The target is a YhcH/YjgK/YiaL family protein from Coriobacteriia.

Target sequence: MIKDHISNAARYAGLPEGFQQALAFLQRDDLGSLECGRVDIAEGVFANIASYEPVPQDRKQYEQHFEYADVQFVVEGSEFLIEAPCDPDDYRDQALEGDCALCDDPGSVPSIVHLQAGTFAIVWPGEAHKPGLSDGLFRGTVKKVVVKVRV

Starting minibinder sequence: GRSFSPASPALYEEFLAALEEEGVDIEALKQVVEAAGGREPANFEPSDVLIFRRVVKEQLGERNPKYANLSYEEARSIMEAFVEEVRARQ

Computed backbone of the complex, before any changes:
Amino acid sequence: MIKDHISNAARYAGLPEGFQQALAFLQRDDLGSLECGRVDIAEGVFANIASYEPVPQDRKQYEQHFEYADVQFVVEGSEFLIEAPCDPDDYRDQALEGDCALCDDPGSVPSIVHLQAGTFAIVWPGEAHKPGLSDGLFRGTVKKVVVKVRV
Amino acid sequence: GRSFSPASPALYEEFLAALEEEGVDIEALKQVVEAAGGREPANFEPSDVLIFRRVVKEQLGERNPKYANLSYEEARSIMEAFVEEVRARQ
Repeated sequence: MIKDHISNAARYAGLPEGFQQALAFLQRDDLGSLECGRVDIAEGVFANIASYEPVPQDRKQYEQHFEYADVQFVVEGSEFLIEAPCDPDDYRDQALEGDCALCDDPGSVPSIVHLQAGTFAIVWPGEAHKPGLSDGLFRGTVKKVVVKVRV
Repeated sequence: GRSFSPASPALYEEFLAALEEEGVDIEALKQVVEAAGGREPANFEPSDVLIFRRVVKEQLGERNPKYANLSYEEARSIMEAFVEEVRARQ
């Protein structure tokens, strides 16, 4: 997992082109005014734009992806993203639809990532994570963009 | 008119009948509505649908093999109808 502020996007120039396209999309001045839904960016690169209220962690389950990496970005508001290492082979067969598998608590010590406005995280295929969690500080609607990059 | 497939209303009605027949506590299913955080049904994430499917399997799947083996599309269709109905009652 990578976590950084979008102003530091140049640090990641060595990542494959799909991540450059993702980071460029996230730097748009009109990002906050885009409607919720899917936006196709390039072959193997698309964004899901959503608005929601973050929820307590017990309302979510760990999830992982296998075909696409996530570039998760908060436009407005803040939330927690929790990540824990797991063996992706335990869940790979469940990811037949939507490139998503739910996984049980990995049993490893989790990391908590605070995503604020302008912050992104890259979640690699196979990383178990819970996004969209209340941080106990922000109350309201998060505007979120998740760019999916095929790896 | 709606743009849903013809099977969606019948599938949801069967689901409601199964919940009533089994005496299932729908509170766990309402928590799935809360987890969607106010998202419109068209914008549900795959994980939202998978969580709903897992909860439905836990509540109904032991006594009803259909709900132990829902496809992704079936689960999404049921979830969309369920969330719309729950929100309409509020």

All structures and binding effects here are model predictions, and experiments might show something different.

Problem: How does R39->V, in a binder loop, compare with the starting design?

Solution: It is computed to be unfavorable. The arginine rests against target Y52, although its positive charge lies near target K60. Valine removes that repulsion but has much less reach, which may cost the Y52 contact. The mutant cannot be placed reliably on the target, and the starting design remains the parent sequence.

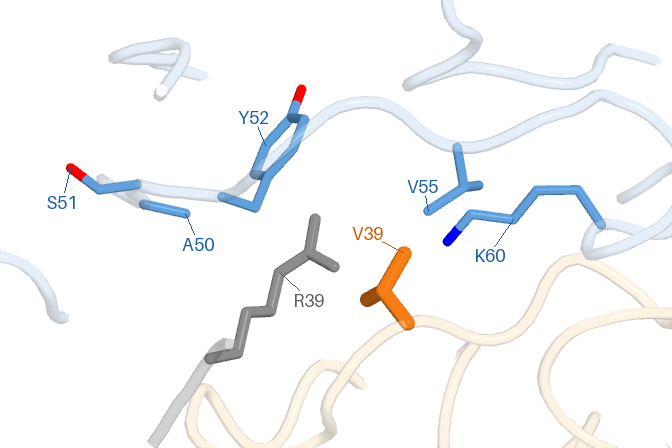
R39->V overlaid on the parent's pose, with the old side chain gray, the new one orange, and target residues including Y52 and K60 blue. In every panel, a dashed line is a polar contact in that particular model; only those that persist from model to model count as bonds in the text.

Problem: What does E34->N do in the binder's second helix?

Solution: This replacement is computed to be unfavorable and is dropped. The glutamate forms a salt bridge with target R59. Asparagine is shorter and neutral, so losing that charge pair is the likely cost, though the mutant's binding geometry is uncertain.

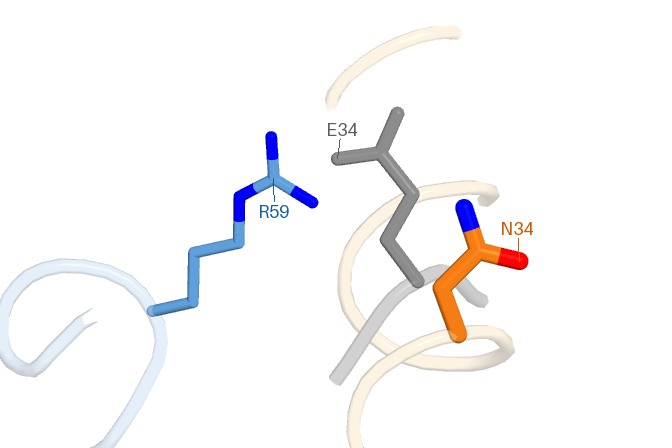
E34->N beside target R59.

Problem: In the binder's third helix, what follows from R54->F?

Solution: The change is computed to be unfavorable, so arginine stays. It hydrogen-bonds to target Q61, lies against Q61 and L102, and forms a salt bridge with target D104. Phenylalanine could supply nonpolar surface but neither polar interaction, and no dependable pose emerges.

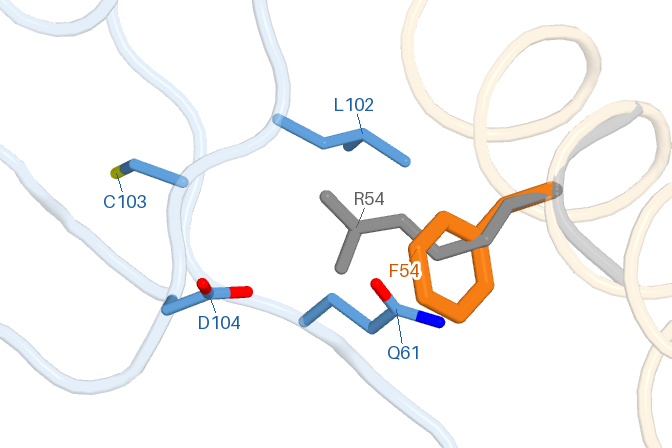
R54->F overlaid on the parent's pose, near target Q61, L102 and D104.

Problem: How does binder L50->W, one helical turn earlier, fare?

Solution: Tryptophan is computed to be strongly unfavorable and is not kept. Leucine nestles against target C100, A101 and L102. The mutant has no well-defined pose, perhaps because the large indole ring cannot fit that surface.

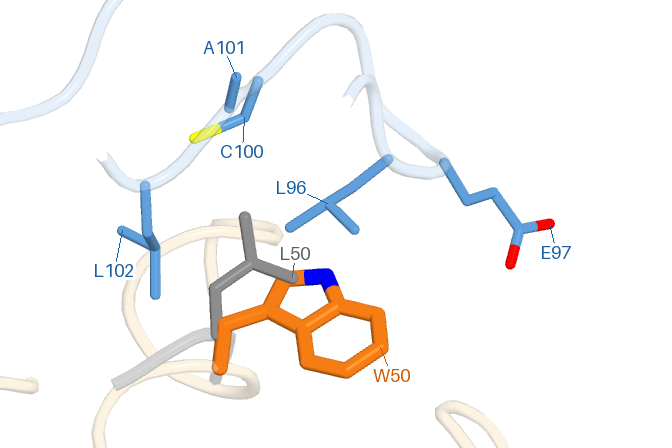
L50->W with target C100, A101 and L102.

Problem: What happens with R54->I, an aliphatic replacement in the binder's third helix?

Solution: The mutant is computed to be strongly unfavorable, leaving the parent sequence unchanged. Isoleucine might seem suited to target L102, but it cannot reproduce arginine's polar bonds to target Q61 and D104. Its own contacts remain unresolved.

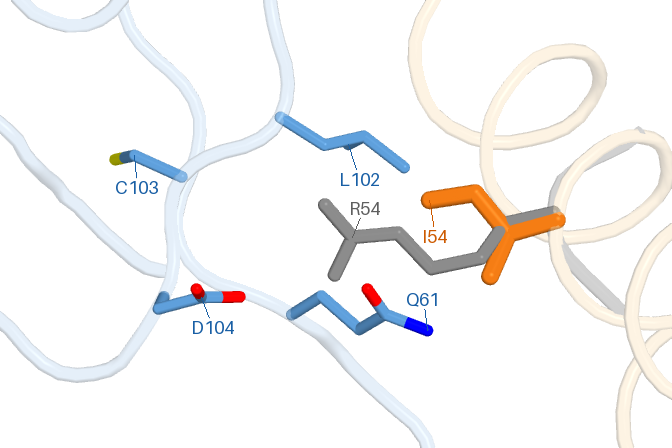
R54->I overlaid on the parent's pose, beside target Q61, L102 and D104.

Problem: What is the effect of reversing a binder loop charge with R39->E?

Solution: The reversal is computed to be unfavorable and is discarded. Glutamate could in principle attract target K60, yet no convincing complex results. Arginine's fit against target Y52 may matter more than the nearby like charge.

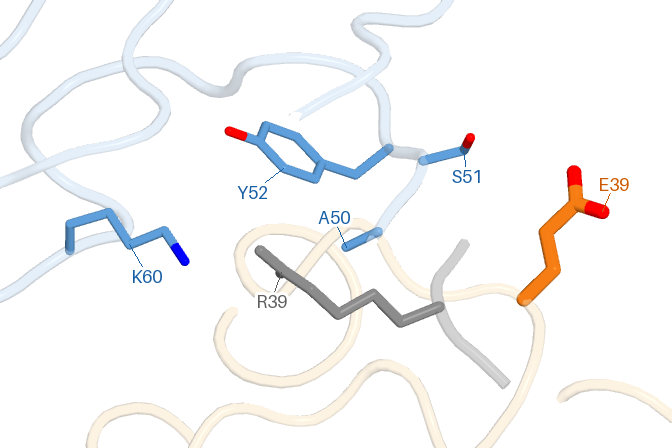
R39->E overlaid on the parent's pose, near target Y52 and K60.

Problem: How does A36->L in the binder's second helix compare?

Solution: It is computed to be favorable, and this mutant becomes the parent sequence. Both alanine and leucine merely graze target Y52. Elsewhere, target K60 is no longer close to the like charge of binder R39, but it also loses a hydrogen bond to the binder's A35 backbone and a salt bridge to binder D48. Binder E45 now approaches the like-charged target E63. These mixed changes do not readily explain the gain.

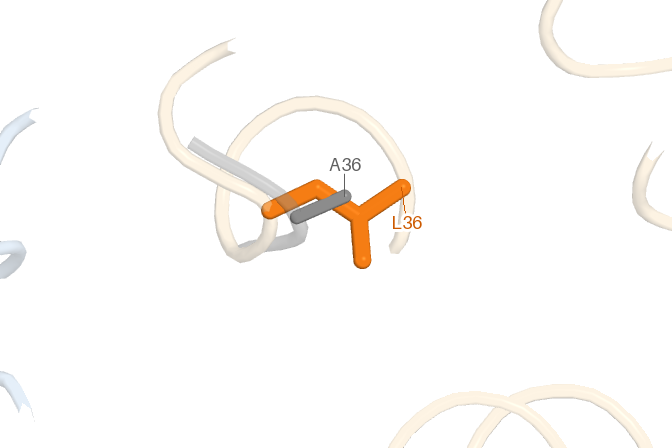
A36->L, with no target residue near enough to be drawn.

Problem: What comes of shortening a side chain in the binder's third helix with L50->V?

Solution: Valine is computed to be strongly unfavorable, so leucine remains. In this parent, leucine contacts target C100 and L102. Valine is also hydrophobic, but it may fall short of them and is less suited to a helix. The mutant's placement is uncertain.

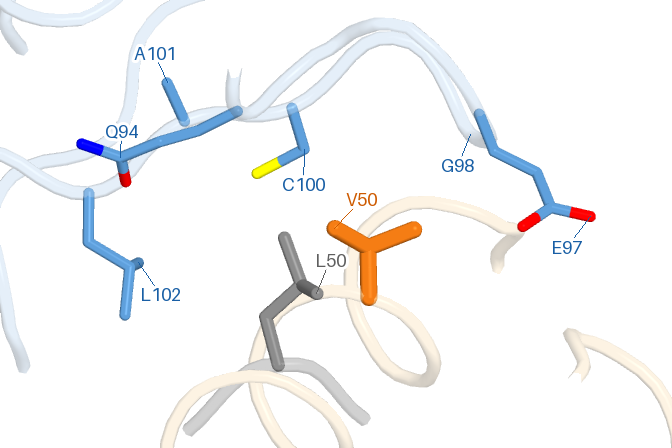
L50->V near target C100, A101 and L102.

Problem: How does the binder loop respond to R39->M?

Solution: This mutant is computed to be strongly unfavorable and is set aside. Methionine is long and flexible, like the arginine lying against target Y52, yet it yields no reliable pose. Together with valine and glutamate, it suggests that the guanidinium group matters as well as reach.

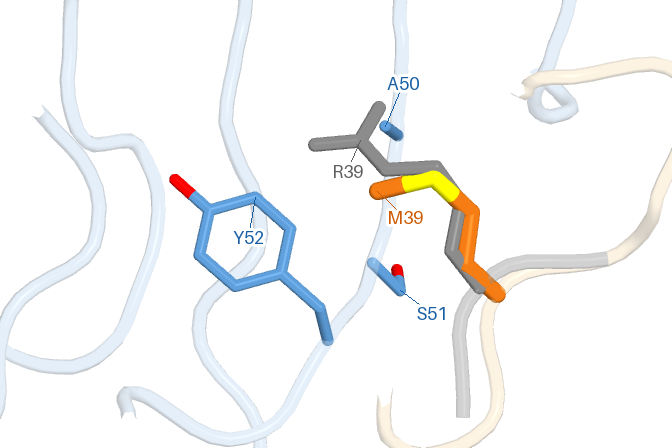
R39->M overlaid on the parent's pose, with target A50, S51 and Y52.

Problem: What does Y72->L do in the binder's fourth helix?

Solution: The replacement is computed to be favorable and joins L36 in the parent sequence. Leucine keeps both the packing and the backbone hydrogen bond with target E97, so the aromatic ring appears dispensable. Binder P46 loses contact with target G98 in this model. Nothing in these contacts clearly accounts for the improvement.

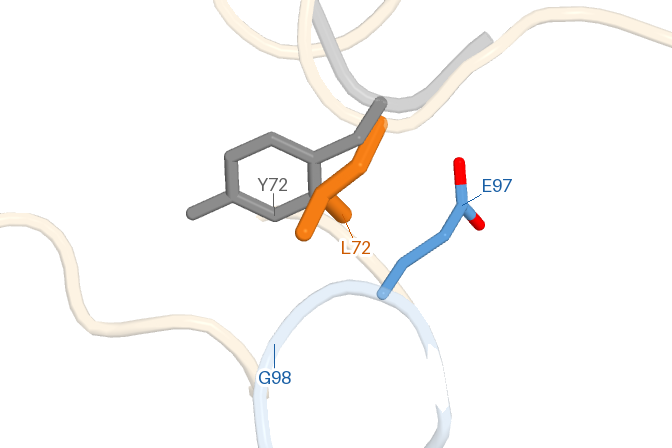
Y72->L beside target E97 and G98.

Problem: What if L50->E puts a charge in the binder's third helix?

Solution: Glutamate is computed to be strongly unfavorable and is rejected. No trustworthy pose emerges, and burying a carboxylate where leucine meets target C100 and L102 would probably be costly. The tryptophan, valine and glutamate results together suggest a need for both leucine's shape and its nonpolar character.

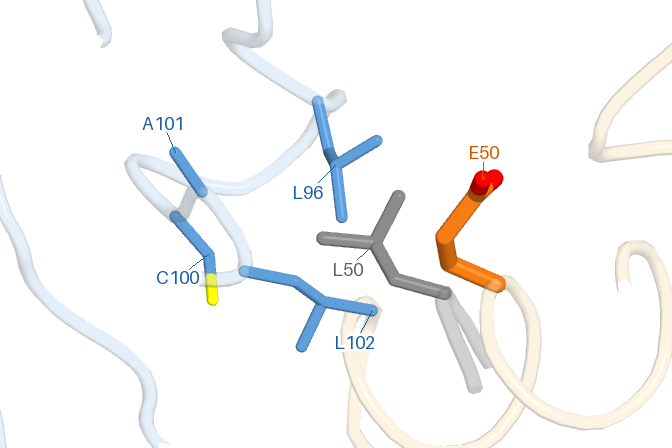
L50->E with target L96, C100, A101 and L102.

Problem: How does R54->W fare in the same binder helix?

Solution: It is computed to be strongly unfavorable, and the parent sequence stands. Here arginine hydrogen-bonds to target Q61 and leans on target L102. Tryptophan can also donate a hydrogen bond, but its rigid ring may not offer the needed geometry. How this mutant would sit is unclear.

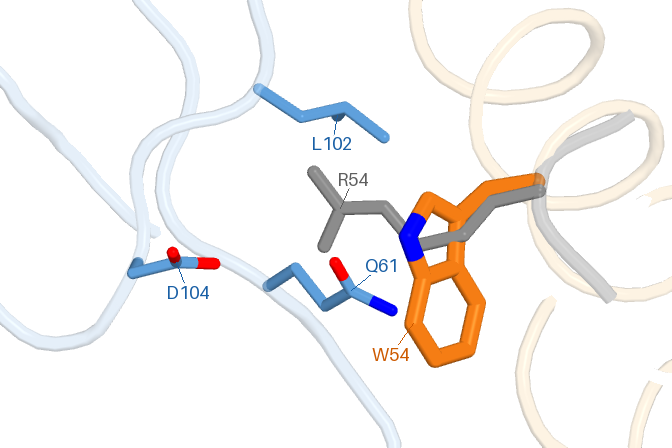
R54->W overlaid on the parent's pose, near target Q61, L102 and D104.

Problem: What about a small polar residue at that binder position, R54->S?

Solution: Serine is computed to be unfavorable and is not adopted. The contacts with target Q61 and L102 disappear, and serine makes no lasting ones in their place. Arginine's combination of length and a charged, hydrogen-bonding tip seems to be what every replacement here lacks.

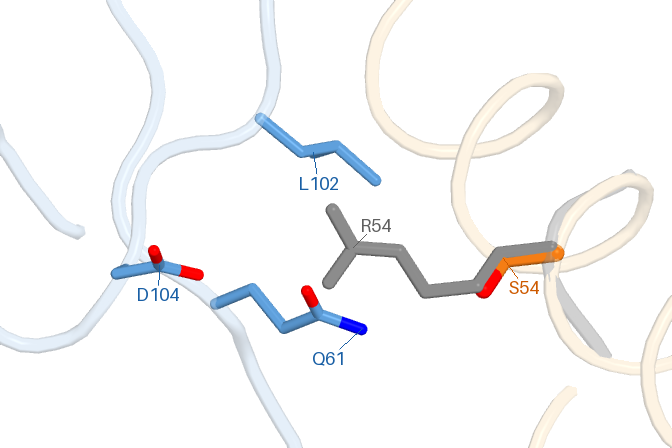
R54->S with target Q61, L102 and D104.

Problem: What results from S47->L in the binder's third helix?

Solution: The change is computed to be strongly unfavorable, so serine is retained. It sits against target E63 and hydrogen-bonds to it. With leucine, the binder adopts a different pose, in which this residue meets target Q57, F80 and I112. Trading the hydroxyl for nonpolar bulk plausibly disrupts the original fit.

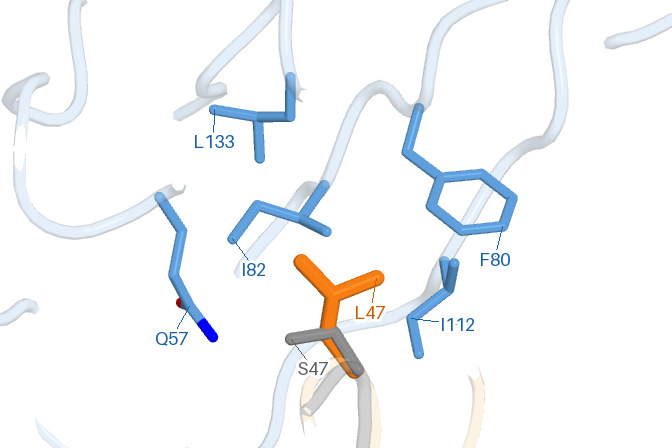
S47->L with the parent binder overlaid on the new pose, near target Q57, F80 and I112.

Problem: How does N43->S in a binder loop compare with its parent?

Solution: This replacement is computed to be favorable and is carried forward with L36 and L72. Asparagine only brushes target C36, G37, I49 and A50. Serine settles against A50 and gains a backbone hydrogen bond with target N48, while binder R39 also comes into contact with target A50. The smaller side chain may let the loop lie closer to this target strand.

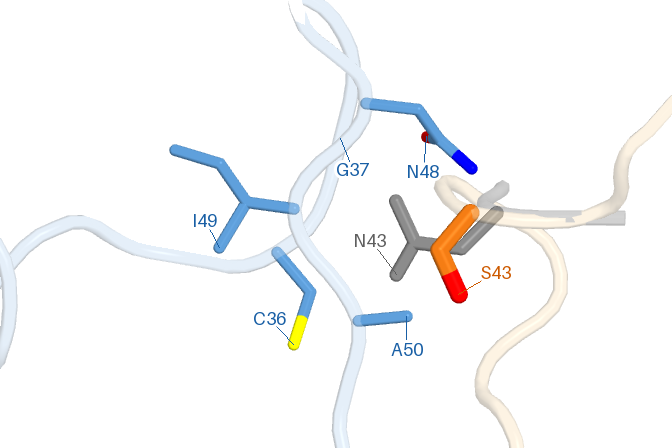
N43->S among target C36, G37, N48, I49 and A50.

Problem: What does P46->K do near the start of the binder's third helix?

Solution: Lysine is computed to be strongly unfavorable and is not kept. In the current parent, proline fits against target loop residues G98 and C100. A long, charged side chain probably matches them less well than the compact ring, though the mutant gives no dependable structure to check.

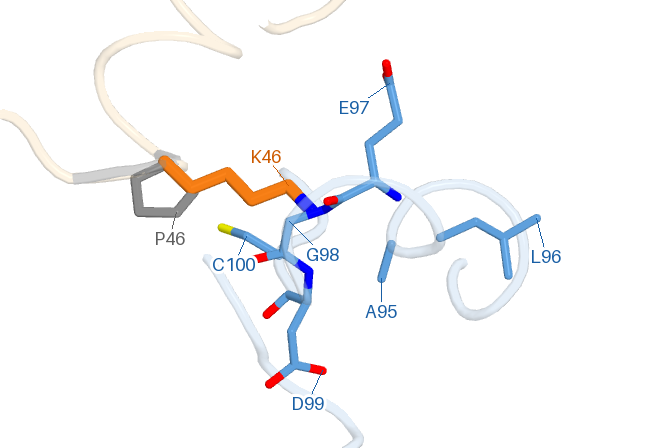
P46->K overlaid on the parent's pose, beside target G98, D99 and C100.

Problem: What is the effect of S43->L in the binder loop?

Solution: It is computed to be unfavorable, and serine stays. Leucine still contacts target A50 and adds target C36, but the backbone hydrogen bond with target N48 is lost, as is the contact between binder R39 and target A50. Like asparagine, leucine may be too large to let the loop settle.

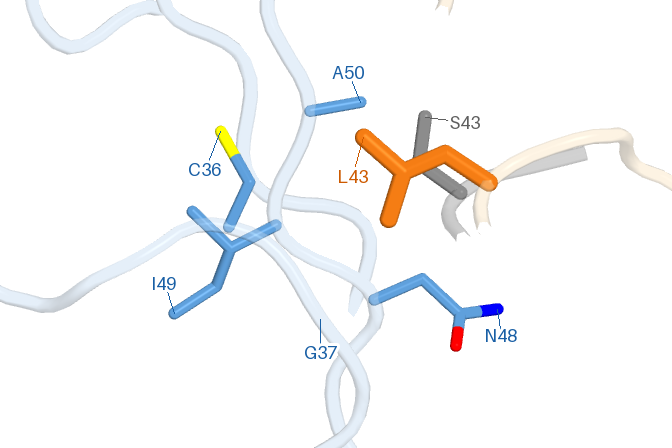
S43->L near target C36, N48 and A50.

The best design overall combines A36->L, N43->S and Y72->L. Relative to the start it is computed to be strongly favorable, and its interface is predicted with confidence.

Final minibinder sequence: GRSFSPASPALYEEFLAALEEEGVDIEALKQVVEALGGREPASFEPSDVLIFRRVVKEQLGERNPKYANLSLEEARSIMEAFVEEVRARQ

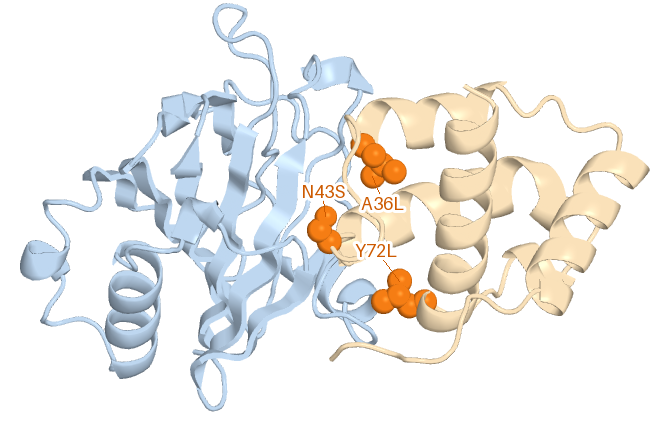
The whole final complex, with the target pale blue, the binder pale orange, and side chains that differ from the start as orange spheres.

Against this target, the predictions favor a binder whose third helix presents closely fitted side chains. These are compact P46 against target G98 and C100, small polar S47 bonded to target E63, hydrophobic L50 against target C100 and L102, and long R54 reaching target Q61 and L102. Outside that helix, they favor acidic E34 opposite target R59, arginine at binder position 39 against target A50 and Y52, and a small serine at binder position 43 beside target N48. Leucine is preferred to the starting residues at binder positions 36 and 72, for reasons the contacts leave open. Binder I51, against target Q61 and L102, and binder R53, paired with target E97, also belong to the modelled interface but are untested.

In the binder, the predictions argue against bulk at 43 or 47, lysine at 46, a change of size or charge at 50, and loss of the acid at 34. They also disfavor giving up the arginine at 39 or 54, even where a nearby hydrophobic residue or like charge makes a replacement look attractive.